# Substitutions in a minibinder against hydroxymyristoyl-ACP dehydratase

The target is hydroxymyristoyl-ACP dehydratase from Turicimonas.

Target sequence: MNSLIPADVAVIEKTENSIVLEFVLAPTLLWFKGHFPVQPILPGVAQLDWVTRFARAYGLCERTVKNIRQIKFTVPMIPRDLIRLHLSFDEKYLSFTYKSFKNNEWITVSQGKVS

Starting binder sequence: MKYKLVVARDPDLYLLHVKKYDGKKIEYIDVIYNKETGEILYSKEGSFVEMDKNDPLYKDLMEIIEEVKQ

Here is the predicted structure of the unmutated complex.
């Protein structure tokens, strides 16, 4: 099944103002519908879309993306990556950090704040 | 202009992954369109920056956005 949103999302941790979600980037995600065969990469817009959708879906906040601050895409996210999305909400910003599990450790692959 | 697109629709935004083909090369552009302000942010150098309305790409992206609005 092709979709715009990861399936089989696990909740790893949840507090009043934060959540950690875990999922695998299915090769069939529509964001990977490759127009070149070398290496699909998850676009930044997909990463931002999931931040707000998951924040709403899991009851963290009803934030829409109007402003983007301090965004940094450091490591490409590719099919079959094991991902943790860390979300936290304060009075002004929904903060996100994507981590990928590589070489027996979780590394930060992108991060930012939206308001 | 020839393009392929994946789009996510949010109440306040269009989020677009654009594959643009001009007959010689393929360009991939991530675009965020703010429905309230009309502002376009696009992917550049590992971040998102505001697009200048005088940029040659502005007209092309607005055409795509108008098609998405339907």
């Amino acid at each position: 099944m092709n979709s715009l949103i990861p399936a089989d999302v696990a909740v790893i941790e949840k507090t009043e103002n934060s959540i950690v979600l875990e999922f695998v980037l299915a090769p069939t995600l529509l964001w990977f519908k490759g127009h070149f065969p070398v290496q699909p990469i998850l676009p930044g817009v997909a990463q931002l879309d999931w931040v707000t959708r998951f924040a709403r879906a899991y009851g963290l906040c009803e934030r829409t993306v109007k402003n983007i601050r301090q965004i940094k895409f450091t490591v490409p996210m590719i099919p079959r990556d094991l991902i943790r999305l860390h979300l936290s909400f304060d009075e002004k910003y929904l903060s996100f950090t994507y981590k990928s599990f590589k070489n027996n450790e979780w590394i930060t692959v992108s991060q930012g704040k939206v308001s | 202009m020839k393009y392929k697109l994946v789009v996510a629709r949010d109440p306040d935004l269009y989020l677009l992954h654009v594959k643009k083909y001009d007959g010689k090369k393929i360009e991939y552009i991530d675009v965020i369109y703010n429905k309230e302000t009309g502002e376009i942010l696009y992917s550049k150098e590992g971040s998102f920056v505001e697009m200048d309305k005088n940029d040659p790409l502005y007209k092309d992206l607005m055409e795509i956005i108008e098609e998405v609005k339907q």

None of these binders has been made or tested, so every structure and binding effect here is a prediction.

## Design 1: L15→I and K19→F

The parent, meaning the best binder so far, is the starting sequence. What happens when its second strand takes L15→I and K19→F?

Result: The design comes out behind in the prediction. In the parent, L15 rests against target D49, while K19 has no lasting contact. The variant cannot be placed confidently on the target, so its contacts are unknown. Isoleucine branches closer to the backbone and may fit less well, but either substitution could be responsible.

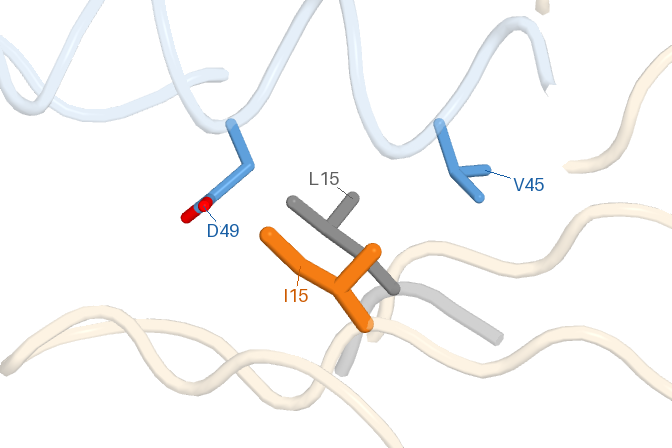
L15→I near target V45 and D49, with the old side chain gray, the new one orange and target residues blue. In every panel, a dashed line is a polar contact in that particular model; some don't hold up in repeat predictions, and the text doesn't count them.

## Design 2: L16→W

How does the binder fare with L16→W, also in the second strand?

Result: This is a predicted loss. L16 only grazes target V45, and with tryptophan no reliable binding arrangement emerges. So slight a contact explains little, though the large ring may disturb the binder's own packing.

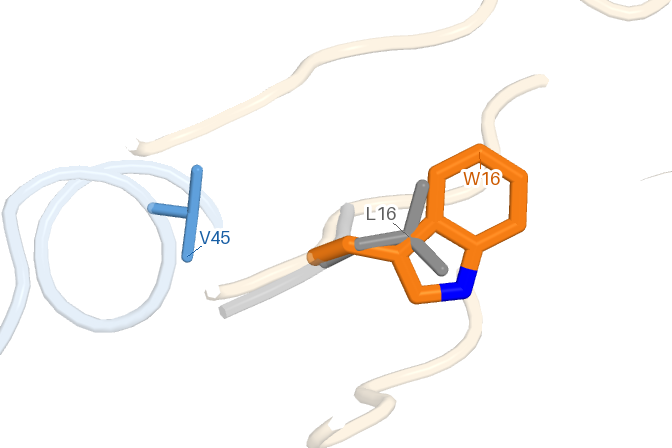
L16→W beside target V45.

## Design 3: D30→T

What does D30→T do in the binder's third strand?

Result: It puts the design behind in the prediction. D30 lies against target P43 and V45 and hydrogen-bonds to the backbone of G44 and V45, where a helix begins. The threonine variant has no well-defined position. Aspartate's negative charge suits the exposed NH groups at the start of a helix, and a neutral hydroxyl is probably a poor replacement.

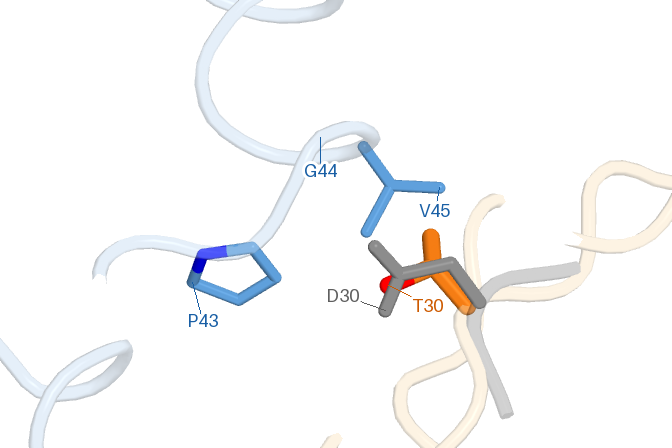
D30→T overlaid on the parent's pose, with target P43, G44 and V45.

## Design 4: L41→S

What follows from L41→S in the binder's fourth strand?

Result: The design probably comes out behind in the prediction. L41 just brushes target I68, and the serine variant's placement is uncertain. A small polar side chain may give up useful hydrophobic cover, but the evidence is thin.

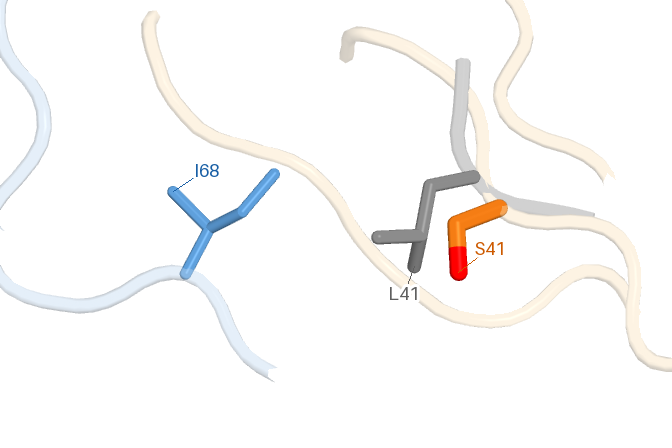
L41→S beside target I68.

## Design 5: D30→Y and E36→A

How does the binder respond to D30→Y together with E36→A, in a loop?

Result: The pair gives a predicted loss. Tyrosine replaces the carboxylate that bonds to the backbone of target G44 and V45, and alanine cannot keep E36's salt bridge to target K66. No trustworthy complex results. Design 3 suggests that losing D30 could suffice, so the value of the salt bridge remains open.

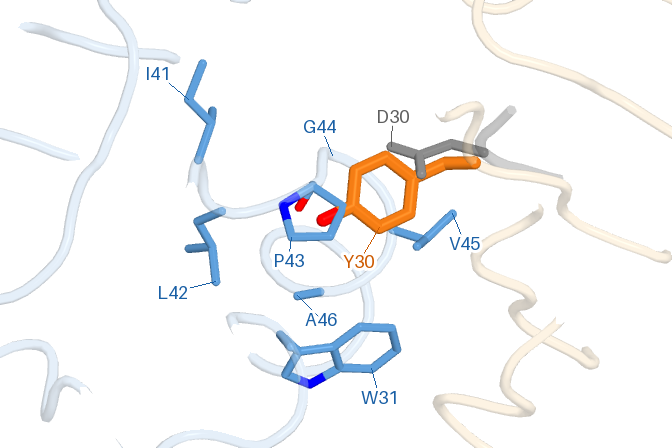
D30→Y overlaid on the parent's pose, with target residues including W31, P43, G44 and V45.

## Design 6: L16→Y

What is the effect of L16→Y in the binder's second strand?

Result: Tyrosine comes out behind in the prediction. The parent's leucine hardly reaches target V45, and the variant finds no dependable placement. Both aromatic replacements fare poorly, perhaps because this position shapes the binder itself; the target contacts do not settle it.

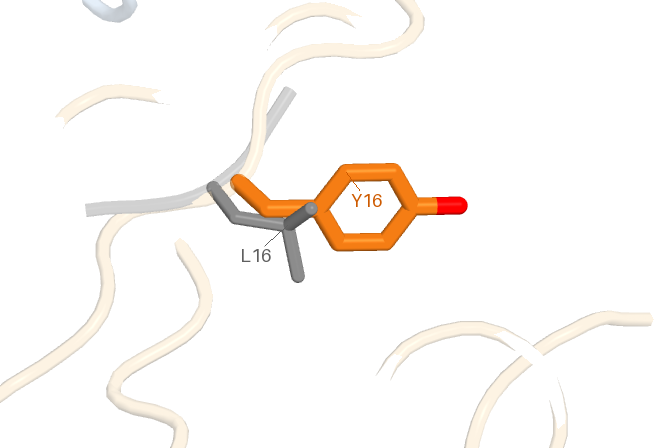
L16→Y overlaid on the parent's pose, with no target residue near enough to show.

## Design 7: L15→H

How does the binder do with L15→H as its only substitution?

Result: A predicted loss follows. Leucine packs against target D49, and although histidine could in principle hydrogen-bond to an aspartate, the modelled complex becomes uncertain. The site may depend more on leucine's shape than on a polar partner for D49.

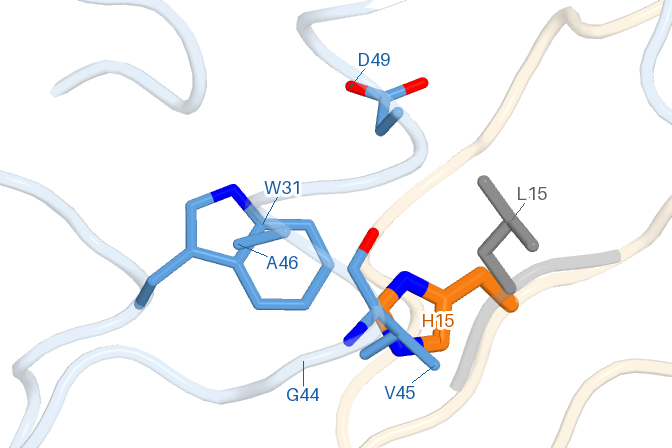
L15→H overlaid on the parent's pose, with target residues including W31, V45 and D49.

## Design 8: V6→A and F48→L

What happens with V6→A in the binder's first strand and F48→L in its fifth?

Result: Together they come out behind in the prediction. V6 packs against target L30 and W31, while F48 meets target V45, L48 and F73. Both replacements are smaller, and the variant lacks a convincing pose. Reduced filling of these hydrophobic patches is a plausible cause, though this design cannot separate the substitutions.

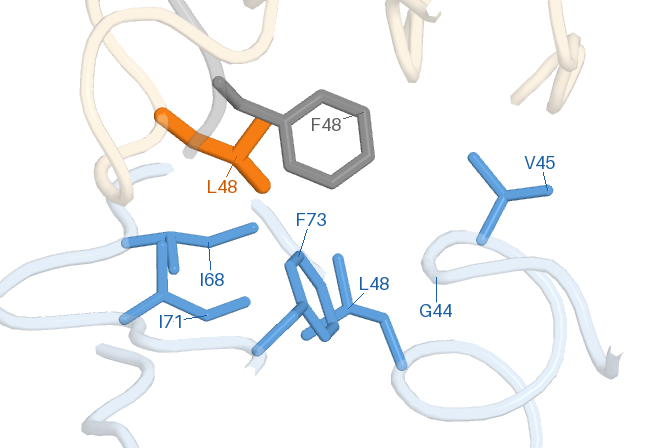
F48→L among target residues including V45, L48, I68, I71 and F73.

## Design 9: V31→R

What does V31→R bring to the binder's third strand?

Result: It brings a predicted loss. V31 makes only glancing contact with target V45, and the arginine variant cannot be positioned with confidence. The contacts offer little explanation, although valine favors strands and a long charged replacement might unsettle the binder's fold.

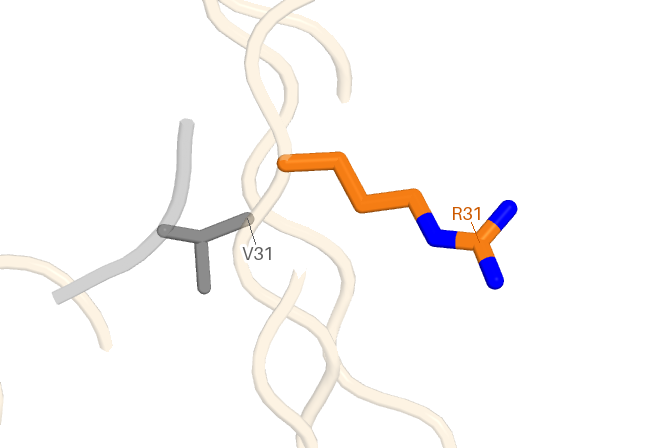
V31→R overlaid on the parent's pose, with no target residue near enough to show.

## Design 10: F48→L

How does F48→L behave when the binder keeps V6?

Result: On its own, it also comes out behind in the prediction. The phenylalanine's packing against target V45, L48 and F73 gives way to an unresolved pose. Leucine is still hydrophobic, so the site seems to need the size or flat face of the ring. This substitution could account for design 8, leaving the effect of V6→A unknown.

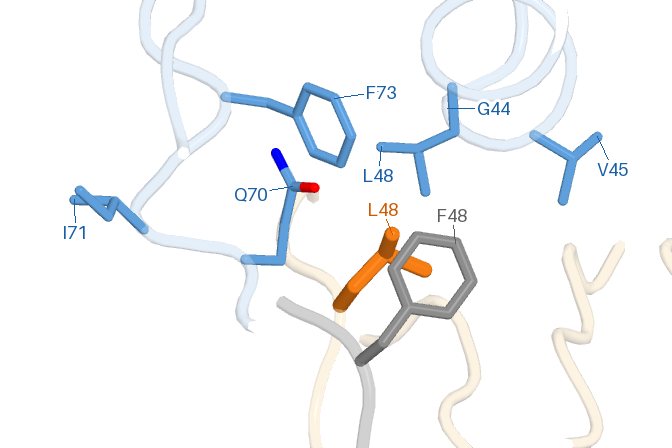
F48→L among target residues including V45, L48, I71 and F73.

## Design 11: L15→A

What comes of trimming the binder's second strand with L15→A?

Result: The outcome is a predicted loss. A methyl group is unlikely to reproduce leucine's packing on target D49, and no clear binding arrangement remains. With histidine also behind, and isoleucine behind as part of a pair, leucine's particular length and branching appear to suit this spot.

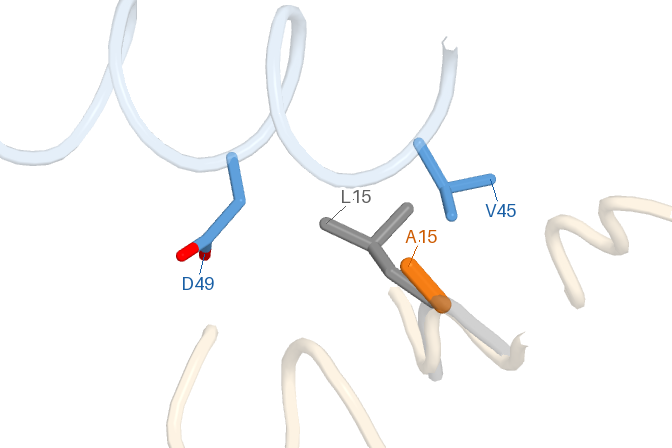
L15→A overlaid on the parent's pose, with target V45 and D49.

## Design 12: D30→N and F48→A

How does the binder fare when D30→N is combined with F48→A?

Result: The combination comes out behind in the prediction. Asparagine keeps aspartate's shape but removes the charge facing the backbone of target G44 and V45. Alanine removes the ring lying on target V45, L48 and F73. The variant's pose is unreliable, and since both positions have proved sensitive, asparagine cannot be judged separately.

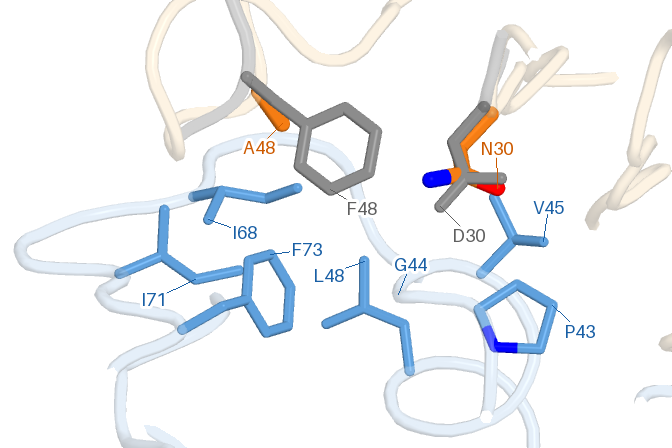
D30→N and F48→A, with target residues including P43, G44, V45, L48 and F73.

## Design 13: I32→R

What is the effect of I32→R in the binder's third strand?

Result: Arginine gives a predicted loss. I32 lightly touches target V45, L48 and I68, and the variant has no secure placement. Those neighbors are all hydrophobic, so a charged group would probably shed water there without finding a partner.

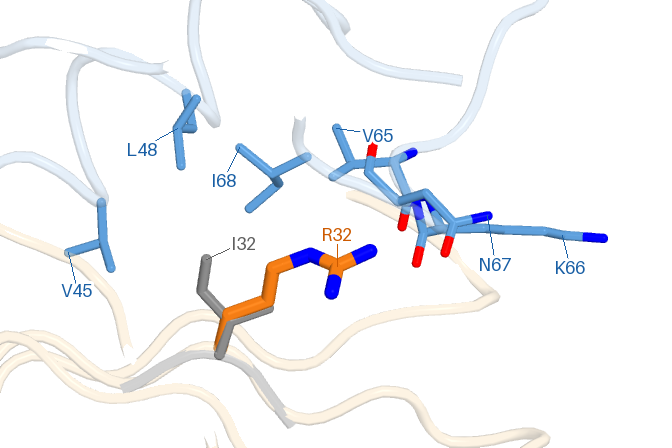
I32→R overlaid on the parent's pose, with target residues including V45, L48, K66 and I68.

## Design 14: V6→N

How does the binder's first strand respond to V6→N?

Result: The design comes out behind in the prediction. Valine sits against target L30 and W31, whereas asparagine leaves the complex poorly defined. A polar amide is probably a poor match for this leucine and tryptophan surface.

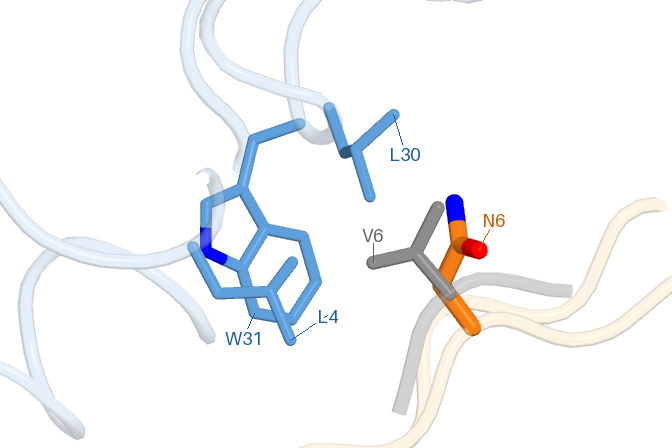
V6→N near target L4, L30 and W31.

## Design 15: Y28→D

What happens with Y28→D in the binder's third strand?

Result: This is a predicted gain, and the design becomes the parent. Y28 packs against target H35 and F36, while the shorter aspartate only skims H35, so direct contact does not explain the gain. However, binder K19, previously without a lasting contact, now lies against target G34 and H35 and hydrogen-bonds to H35 and the backbone of K33. Removing the ring may give the lysine room, and the new negative charge may help position it.

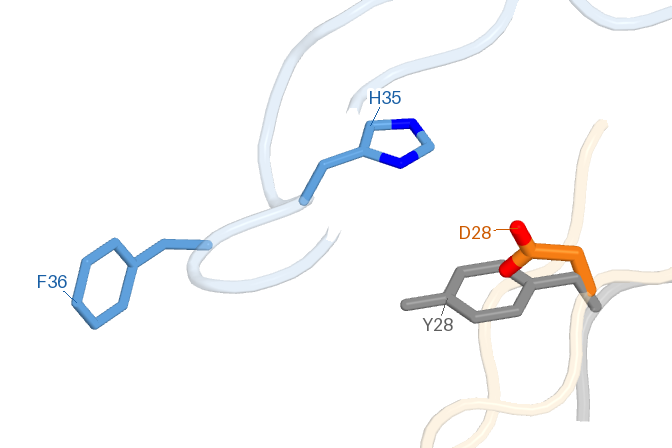
Y28→D beside target H35 and F36.

## Design 16: K19→L and F48→D

With D28 carried forward, what do K19→L and F48→D do to the binder?

Result: The design comes out far behind in the prediction, with no credible pose. Leucine's side chain cannot make K19's hydrogen bonds to target K33 and H35. Aspartate puts a charge where F48 packs against target V45, L48, I68 and F73. Either could be costly, and their shares cannot be separated.

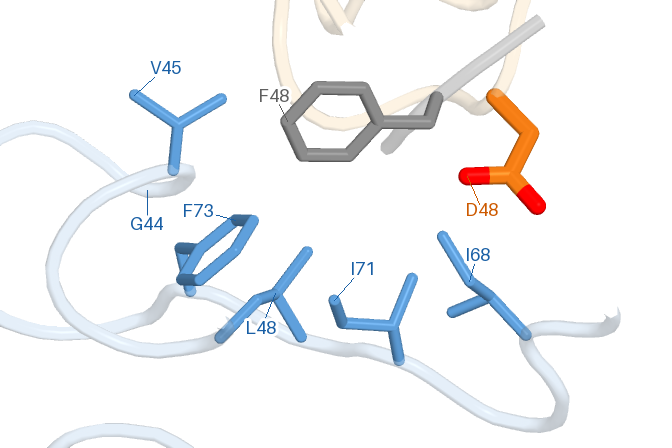
F48→D overlaid on the parent's pose, with target residues including V45, L48, I68 and F73.

## Design 17: H17→L

How does the same parent fare with H17→L in its second strand?

Result: The predicted loss is large. H17 packs against target W31 and P43, and the leucine variant cannot be confidently located on the target. Flat rings often sit well against tryptophan and proline, so a branched aliphatic side chain may lack the shape this site needs.

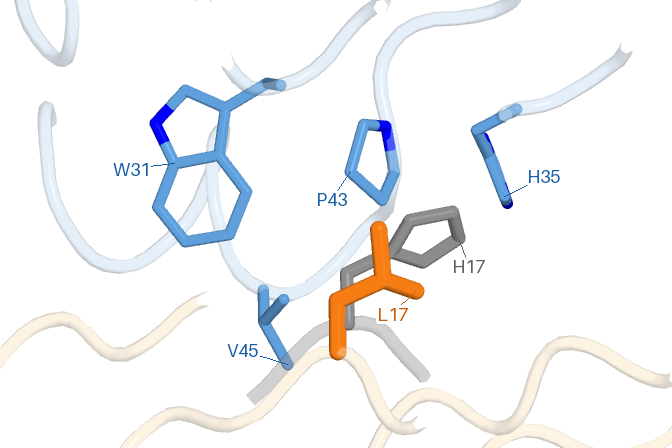
H17→L among target W31, H35, P43 and V45.

## Design 18: D10→Q

What does D10→Q do in the binder's first strand?

Result: The design comes out far ahead in the prediction and becomes the parent. D10 forms a salt bridge with target R56. Glutamine gives that up and instead hydrogen-bonds to target T52 and to both the side chain and backbone of D49. Elsewhere, binder D30 gains a hydrogen bond to the backbone of target V45, one also seen in the starting design. The longer, neutral amide can both donate and accept hydrogen bonds, which probably lets it approach D49 where aspartate would be repelled.

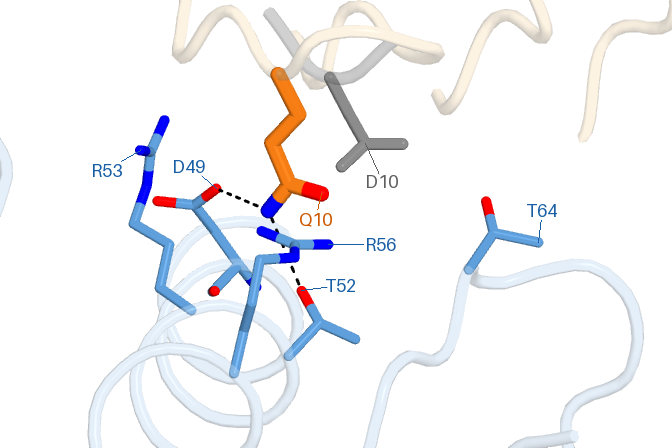
D10→Q among target D49, T52, R53, R56 and T64.

## Design 19: V6→M and I26→V

With Q10 and D28 in place, what follows from V6→M in the binder's first strand and I26→V in its third?

Result: The pair yields a predicted gain and is kept. M6 packs against target L30 and W31, as valine does, and position 26 has no lasting target contact with either residue. Other contacts shift: binder Q10 now packs on target T52, P11 on T64 and D12 on K66. Meanwhile, binder D30 loses its backbone hydrogen bond to target V45, and F48 its contact with target I68. Flexible, hydrophobic methionine may let the binder settle differently, but neither substitution can be credited alone.

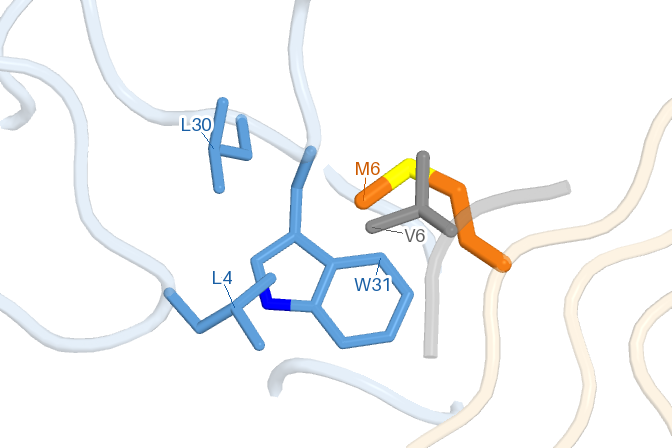
V6→M near target L4, L30 and W31.

## The final design

Design 19 is the best overall and comes out far ahead of the start in the prediction, with a confidently modelled interface. It carries V6→M, D10→Q, I26→V and Y28→D.

Final binder sequence: MKYKLMVARQPDLYLLHVKKYDGKKVEDIDVIYNKETGEILYSKEGSFVEMDKNDPLYKDLMEIIEEVKQ

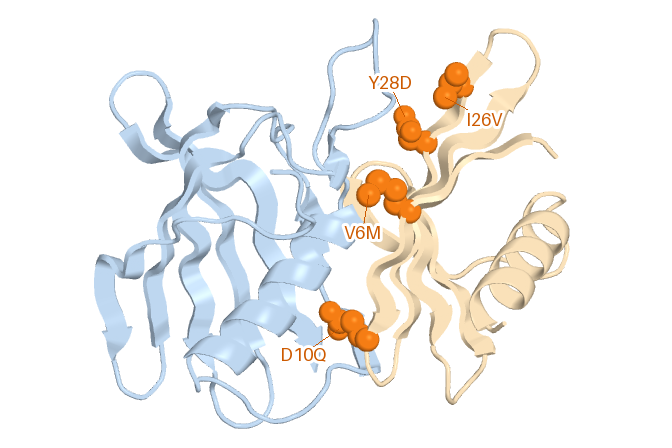
The final complex, with the target pale blue, the binder pale orange and the side chains that differ from the start as orange spheres.

## What this target wants from a binder

The predictions favor hydrophobic cover on two patches. Target V45, L48, I68, I71 and F73 suit the ring of binder F48, supported by I32 and probably L41. Target L30 and W31 suit valine or methionine at binder position 6. Nearby, the predictions prefer histidine at binder position 17, against target W31 and P43, and leucine at 15, against target V45 and D49.

Among polar groups, they favor aspartate at binder position 30, facing the backbone where the target's helix begins at G44, and glutamine at 10, bonding to target D49 and T52. Aspartate is preferred to tyrosine at binder position 28, possibly because K19 can then reach target H35. Binder E36 pairs with target K66, and binder G46 and S47 bond to the backbone of target F73 and I71 respectively, although these contacts are never probed alone.

The predictions disfavor shrinking binder F48, replacing L15, H17 or D30 with the residues tried, and putting asparagine at position 6 or arginine at 32. They also disfavor aromatic rings at binder position 16 and arginine at 31, even though both positions have little contact with the target.